A minibinder for a plant GrpE homolog

The surface this binder covers is mostly helical, with exposed leucines and valines, a polar stretch and a loop. It belongs to a GrpE protein homolog from flowering plants (Mesangiospermae), and the sequence shown may be a single domain.

Target: MLQNFAKSLLDVADNLERASSVVKESFSKIDASKDSVGAVPLLKTLLEGVEMTEKLLLEVFRKFGVEKYDPTNEQFDPHRHHAVFQIPDASKPPGTVAVVLKPGYMLYNRIIRPAEVGEQQ

Starting binder, 93 residues: SHEERIKKIFELAAKELIKALKDNLKFAKFVEKNPEKFEIFEFVKEQLSKQVEKILEHPEYYSEETRKELKELLKKLDEAKKKIEKIKKELEQ

Modelled complex:
């Protein structure tokens, strides 16, 4: 059943999300007033294109009943989450999902990929 | 420097797009066995190609190696598209 939706397509979505995250994080460190070559507008255009591509891909996923699932701040649930590490010092209650490394995906109401998370210790 | 940091950002984003292109090429292998999924493959290929074309319009921000890899992956995706189209046509007979 789960093999009808290829893992590699979910990986495409992951890579688009990482591309947009890399650009956004780096963008916050750039002083646009010092951009003598006009690179900032081009970077914004790239970010917008990557974000639109990701959005459209997720819309295709929804047409096939596949929903992205981000359990940040939810109670850890081993049926829905795969803990990769635990965070020992946190502002959140123990046993909660503190950070999401990879989102999970559901096919209608079934988990087809658990979220990979850092659990609050 | 400021300009070196900007070029590094462009290069890092391009490398993530390279990973996405490679994953879509892997998805193409799945579609060869499940050709009813061709429209998804084609859609993803088209969207990624648009981003690569934007990158290649401004080659000064990207290494030659990265630009060559992007072009090669687009070519491989075109070949995969043609292969799947042939498979679909044969199944409709």
């Amino acid at each position: 059943m789960l093999q009808n939706f290829a893992k590699s397509l979910l990986d495409v979505a992951d890579n688009l999300e990482r591309a947009s995250s890399v650009v956004k994080e780096s963008f916050s460190k750039i002083d646009a007033s010092k951009d003598s070559v006009g690179a900032v507008p081009l970077l914004k255009t790239l970010l917008e294109g990557v974000e639109m591509t990701e959005k459209l891909l997720l819309e295709v996923f929804r047409k096939f009943g596949v929903e992205k699932y981000d359990p940040t701040n939810e109670q850890f649930d081993p049926h829905r989450h795969h803990a990769v590490f635990q965070i020992p010092d946190a502002s959140k209650p123990p046993g909660t999902v503190a950070v999401v490394l990879k989102p999970g995906y559901m096919l209608y109401n079934r988990i087809i990929r658990p979220a990979e998370v850092g659990e609050q210790q | 420097s400021h300009e070196e940091r900007i070029k590094k950002i462009f290069e890092l984003a391009a490398k993530e797009l390279i990973k996405a292109l490679k994953d879509n090429l892997k998805f193409a292998k799945f579609v060869e066995k499940n050709p009813e999924k061709f429209e998804i493959f084609e859609f993803v290929k088209e969207q990624l190609s648009k981003q690569v074309e934007k990158i290649l319009e401004h080659p000064e921000y990207y290494s030659e190696e990265t630009r060559k890899e992007l072009k090669e992956l687009l070519k491989k995706l075109d070949e995969a598209k043609k292969k799947i189209e042939k498979i679909k046509k044969e199944l409709e007979q």

Every structure here, and every verdict on whether binding rises, falls or holds, comes from computation rather than measurement. Each mutant is built on the best design so far, the incumbent, and compared with it. All substitutions are in the binder.

Problem. Gln51, in the binder's second helix, lies against target Gly49 and hydrogen-bonds to its backbone. Does p.Gln51Arg enhance predicted binding?

Solution. Yes, it enhances predicted binding, and this mutant becomes the incumbent. Arginine still rests on Gly49, although the hydrogen bond is gone. A long, flexible side chain may suit the open space over a glycine, but the contacts alone do not explain the gain.

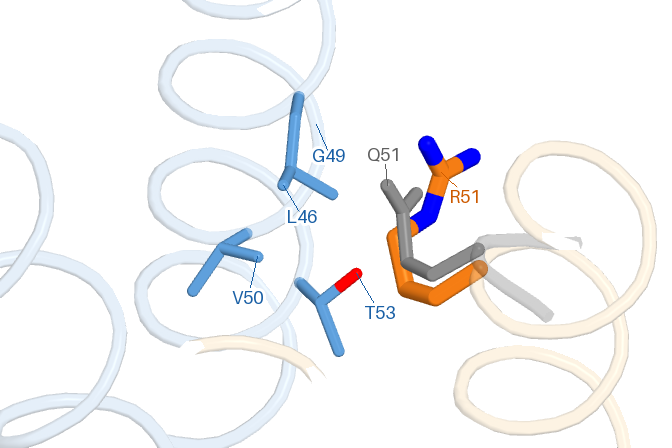
The p.Gln51Arg site near target Leu46, Gly49, Val50 and Thr53, with the old side chain gray, the new one orange and target residues blue. Here and below, any dashes link polar atoms that lie close in one sampled model; only those that persist from model to model count as bonds in the text.

Problem. Gln47, in the same helix, only grazes target Thr53 and Leu56. If the binder carried p.Gln47Trp, would its predicted binding get stronger?

Solution. No, it is predicted to weaken greatly. Tryptophan packs against target Met52, Thr53 and Leu56, but the pose shifts: binder Phe27 and Phe30 leave target Ala6, and Phe27 loses its backbone hydrogen bond to target Ser8. The bulky ring probably gains its contacts at the expense of the overall fit.

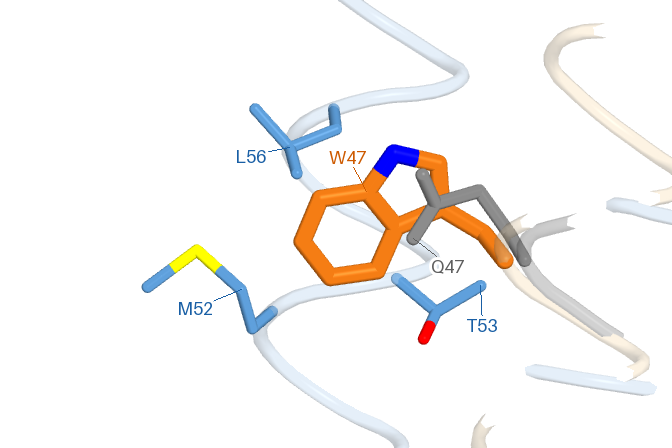
The p.Gln47Trp site with target Met52, Thr53 and Leu56.

Problem. The incumbent's Arg51 rests on target Gly49. Up, down or flat: how does p.Arg51Tyr affect predicted binding?

Solution. Down, and steeply. The mutant has no reliable modelled pose. A rigid aromatic ring may be unable to settle along the target helix as arginine or glutamine can.

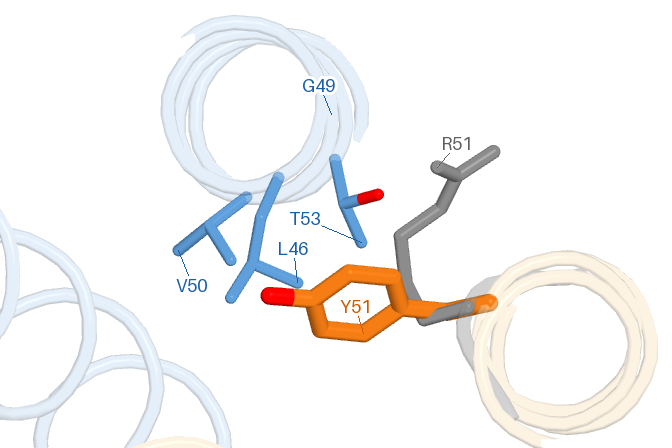
The p.Arg51Tyr site with target Leu46, Gly49, Val50 and Thr53.

Problem. Leu48, in the second helix, makes slight contact with target Val12 and Leu16. Is the p.Leu48Gly mutant predicted to bind more strongly?

Solution. No, it is predicted to bind far more weakly, and no convincing complex emerges. Glycine removes a hydrophobic side chain and tends to loosen helices, so the damage may fall on the binder's own fold as well as the interface.

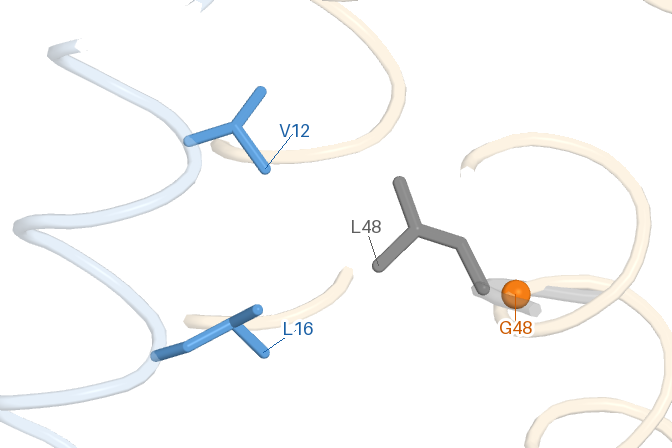
The p.Leu48Gly site with target Val12 and Leu16.

Problem. Return to Arg51 and its contact with target Gly49. Does p.Arg51Ser give the target a stronger predicted partner than the incumbent?

Solution. No, a much weaker one is predicted, and its placement is uncertain. Serine is polar, like arginine and glutamine, but probably too short to reach across to the target helix.

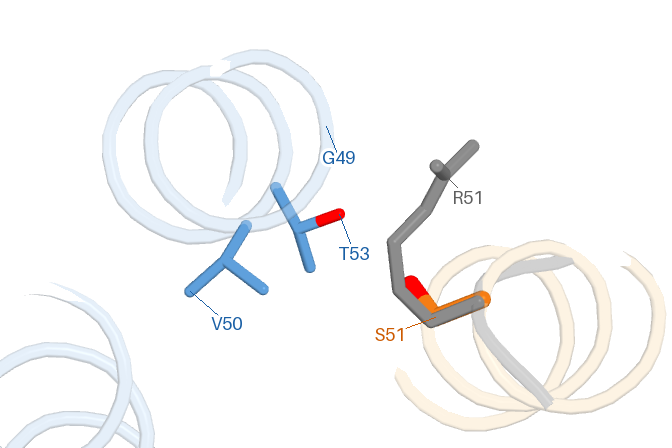
The p.Arg51Ser mutant laid onto the incumbent's pose, with target Gly49, Val50 and Thr53.

Problem. Rate p.Arg51Ala, at that same contact with target Gly49, for its effect on predicted binding.

Solution. Very harmful, most likely, and again without a dependable pose. Alanine favors helices, so helix stability is an unlikely explanation. Taken together, the substitutions at position 51 suggest a need for both reach and flexibility, perhaps with a polar tip.

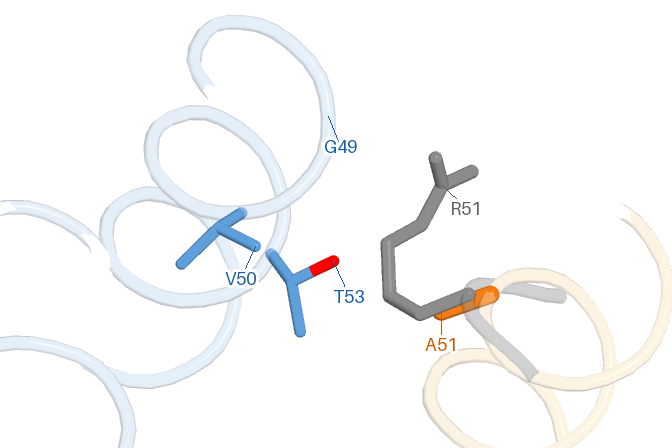
The p.Arg51Ala mutant laid onto the incumbent's pose, with target Gly49, Val50 and Thr53.

Problem. Ile6, in the binder's first helix, packs against target Ala39. Does p.Ile6His enhance predicted binding?

Solution. No, it reduces predicted binding. Histidine keeps the Ala39 contact and also reaches target Ile30. Both partners are nonpolar, so a polar ring probably suits them less well than isoleucine does, despite touching more.

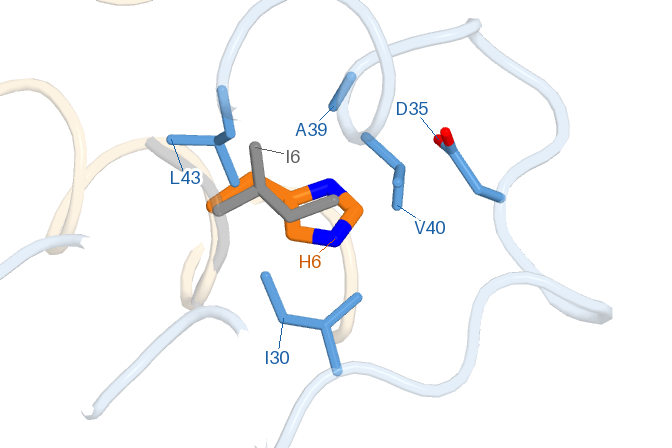
The p.Ile6His site with target Ile30, Asp35, Ala39, Val40 and Leu43.

Problem. Phe43, in the second helix, sits on target Leu56 and Val60. With p.Phe43Tyr, would predicted binding get stronger?

Solution. No, it is expected to weaken instead. Tyrosine touches the same residues, so the contacts offer no direct explanation. One possibility is that its hydroxyl is costly to bury beside side chains that cannot hydrogen-bond to it.

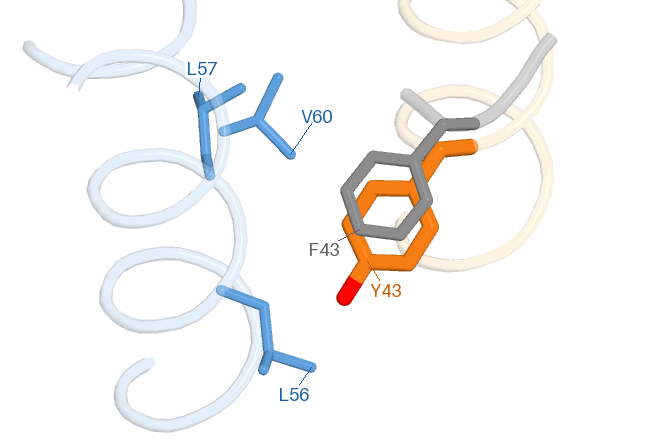
The p.Phe43Tyr site with target Leu56, Leu57 and Val60.

Problem. In the first helix, Glu3 brushes target Ser36, while Phe10 packs against target Leu42, Leu43 and Leu46. Up, down or flat: how do p.Glu3Arg and p.Phe10Leu together affect predicted binding?

Solution. Sharply down, with no trustworthy pose. Leucine may cover the target's leucine cluster less fully than phenylalanine, but the charge reversal at position 3 arrives with it, and neither can be blamed alone.

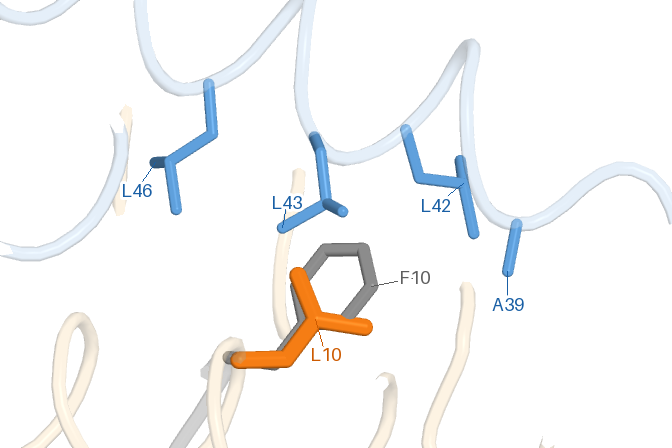
The p.Phe10Leu site with target Ala39, Leu42, Leu43 and Leu46.

Problem. Asp23, in the first helix, touches target Asp11 and Val12 and hydrogen-bonds to target Asn15, with its charge close to that of Asp11. Is the p.Asp23Ser mutant predicted to bind more strongly?

Solution. Yes, it is predicted to bind more strongly, and it becomes the incumbent, retaining Arg51. Serine keeps both packing contacts and the hydrogen bond. The gain probably comes from removing repulsion between two negative charges while leaving a small polar group in place.

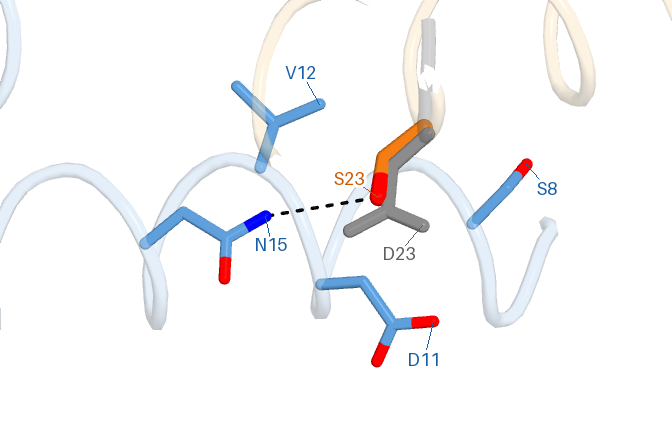
The p.Asp23Ser site with target Ser8, Asp11, Val12 and Asn15.

Problem. Phe10 lies on target Leu42, Leu43 and Leu46, and Ala20, further along the first helix, lightly meets target Val12 and Asn15. Do p.Phe10Tyr and p.Ala20Gly together give the target a stronger predicted partner?

Solution. No, a far weaker one is predicted. Tyrosine keeps only Leu43, glycine stays in slight contact with Val12 and Asn15, and binder Lys19 comes away from Asn15. The hydroxyl may fit poorly among leucines, and glycine may loosen the helix; their effects cannot be separated here.

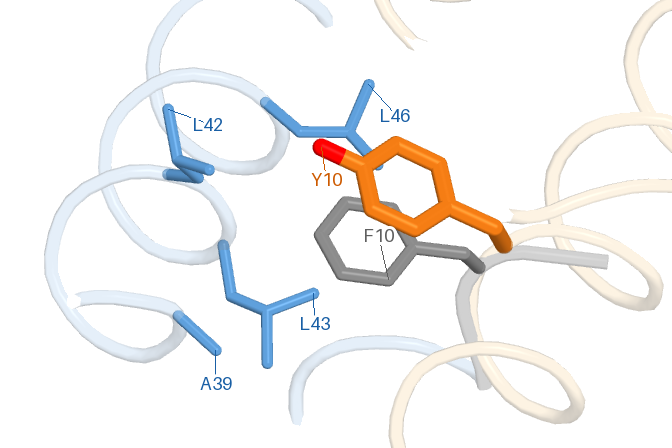
The p.Phe10Tyr site with target Ala39, Leu42, Leu43 and Leu46.

Problem. Glu16, in the first helix, packs against target Arg18 and Ala19 and forms a salt bridge with Arg18. Rate p.Glu16Val for its effect on predicted binding.

Solution. Strongly harmful, most likely. Valine touches only Ala19, and the salt bridge disappears. Binder Ile6, Ile9 and Phe10 also lose contact with target Ala39, Val23 and Leu46, respectively. This suggests that the charge pair helps seat the whole helix, although valine's lower helix preference may contribute.

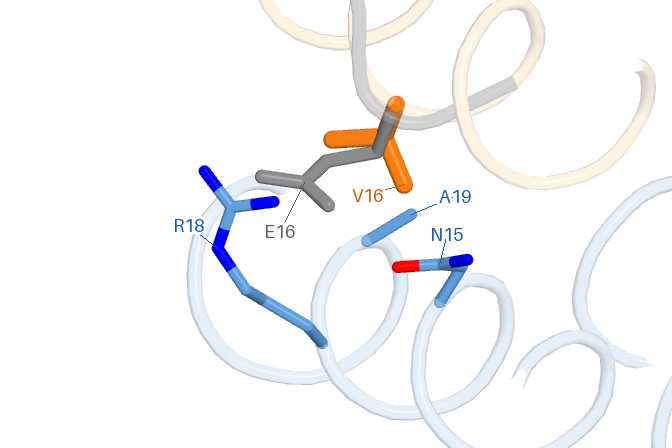
The p.Glu16Val site with target Asn15, Arg18 and Ala19.

Problem. Ile6 rests on target Ala39, while Ser23 touches target Asp11 and Val12 and hydrogen-bonds to target Asn15. Do p.Ile6Val and p.Ser23Leu together enhance predicted binding?

Solution. No, they greatly reduce predicted binding and leave the pose unresolved. Valine shortens a hydrophobic contact, while leucine puts a larger side chain that cannot hydrogen-bond into a polar site. Either or both could be responsible.

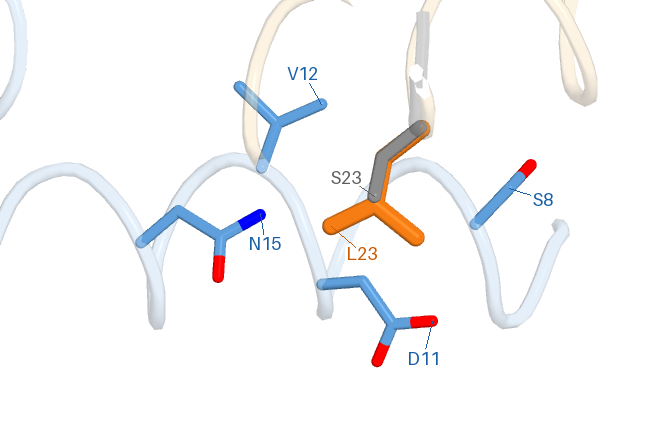
The p.Ser23Leu site, laid onto the incumbent's pose, with target Ser8, Asp11, Val12 and Asn15.

Problem. Tyr61, in a binder loop, packs against target Ala39 and Leu42. If the binder carried p.Tyr61Phe, would predicted binding get stronger?

Solution. No, it is expected to stay about the same, so the incumbent keeps tyrosine. Phenylalanine holds both contacts, suggesting that the hydroxyl adds little. Binder Ile9, Phe10 and Arg51 lose contact with target Val23, Leu46 and Val50, respectively, at no evident net cost.

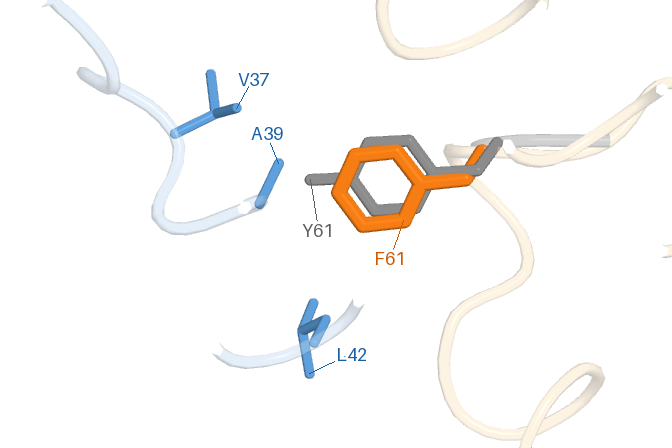
The p.Tyr61Phe site with target Val37, Ala39 and Leu42.

Problem. His2, at the start of the first helix, touches Lys34 and Asp35 of the target. Up, down or flat: how does p.His2Ile affect predicted binding?

Solution. Flat, and the substitution is not kept. Isoleucine packs against target Ile30 instead. Binder Arg5 also reaches Ile30 and hydrogen-bonds to the backbone of target Lys29. Binder Phe27 gains target Phe5 but loses its hydrogen bond to Ser8, and both Phe27 and Phe30 leave target Ala6. These gains and losses seem to cancel.

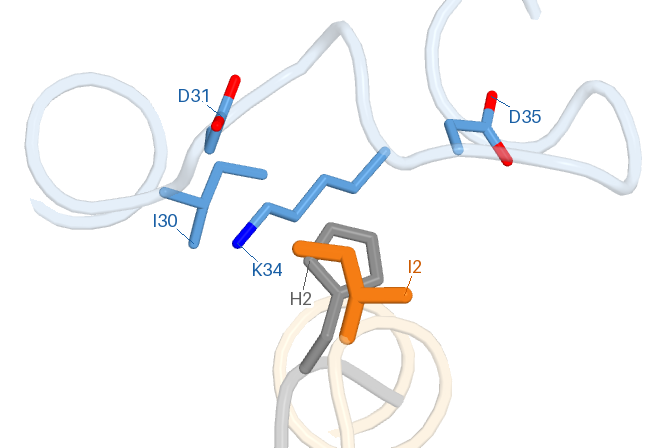
The p.His2Ile site with target Ile30, Asp31, Lys34 and Asp35.

Problem. In the first helix, Glu3 has no steady target contact and Asn24 just grazes target Val12. Is a mutant with p.Glu3Leu and p.Asn24Leu predicted to bind more strongly?

Solution. Yes, it is predicted to bind more strongly, and both substitutions are kept. Leu3 lightly touches target Val37, and Leu24 still only grazes Val12. Binder Leu48 now packs against target Leu16, while binder Ile40 and Arg51 lose target Leu9 and Val50. Such modest changes do not clearly explain the gain. Leucine may steady the helix or suit the nearby valines, but neither substitution earns the credit alone.

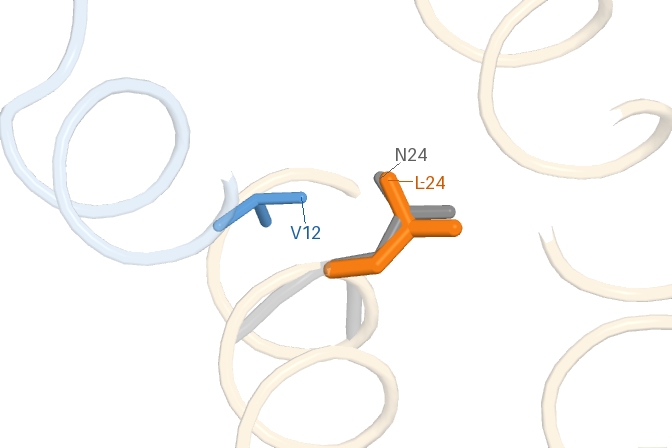
The p.Asn24Leu site with target Val12.

This last mutant is the best overall, carrying p.Glu3Leu, p.Asp23Ser, p.Asn24Leu and p.Gln51Arg. It is predicted to bind far better than the starting design, with a confidently modelled interface.

Final binder: SHLERIKKIFELAAKELIKALKSLLKFAKFVEKNPEKFEIFEFVKEQLSKRVEKILEHPEYYSEETRKELKELLKKLDEAKKKIEKIKKELEQ

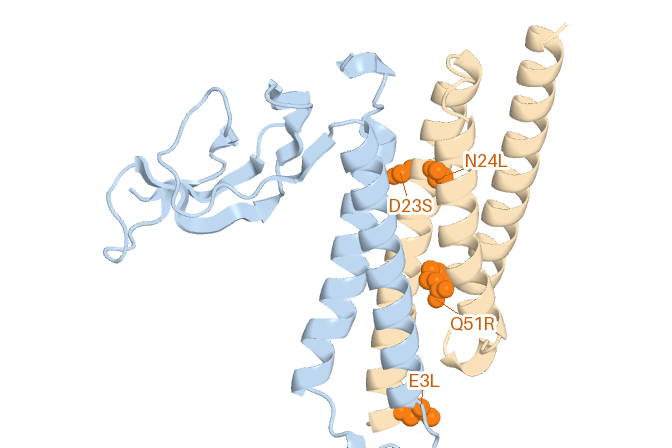
The final complex, with the target pale blue, the binder pale orange and the side chains that differ from the start as orange spheres.

The predictions favor nonpolar side chains over the target's hydrophobic patches: binder Ile6 against target Ile30 and Ala39, Phe10 on the cluster of Leu42, Leu43 and Leu46, Phe43 on Leu56 and Val60, and Leu48 against Leu16. Binder Ile9, Phe27 and Ile40 extend this packing, though they are untested. Leucines at 3 and 24 are favored as a pair, and position 61 accepts either aromatic ring tried.

Elsewhere, they favor an acidic Glu16 opposite target Arg18, a small neutral Ser23 beside target Asp11, and a long, flexible Arg51 over target Gly49. They argue against a negative charge facing Asp11, polar groups at 6 or 43, tryptophan at 47, glycine at 48, and short or aromatic side chains at 51.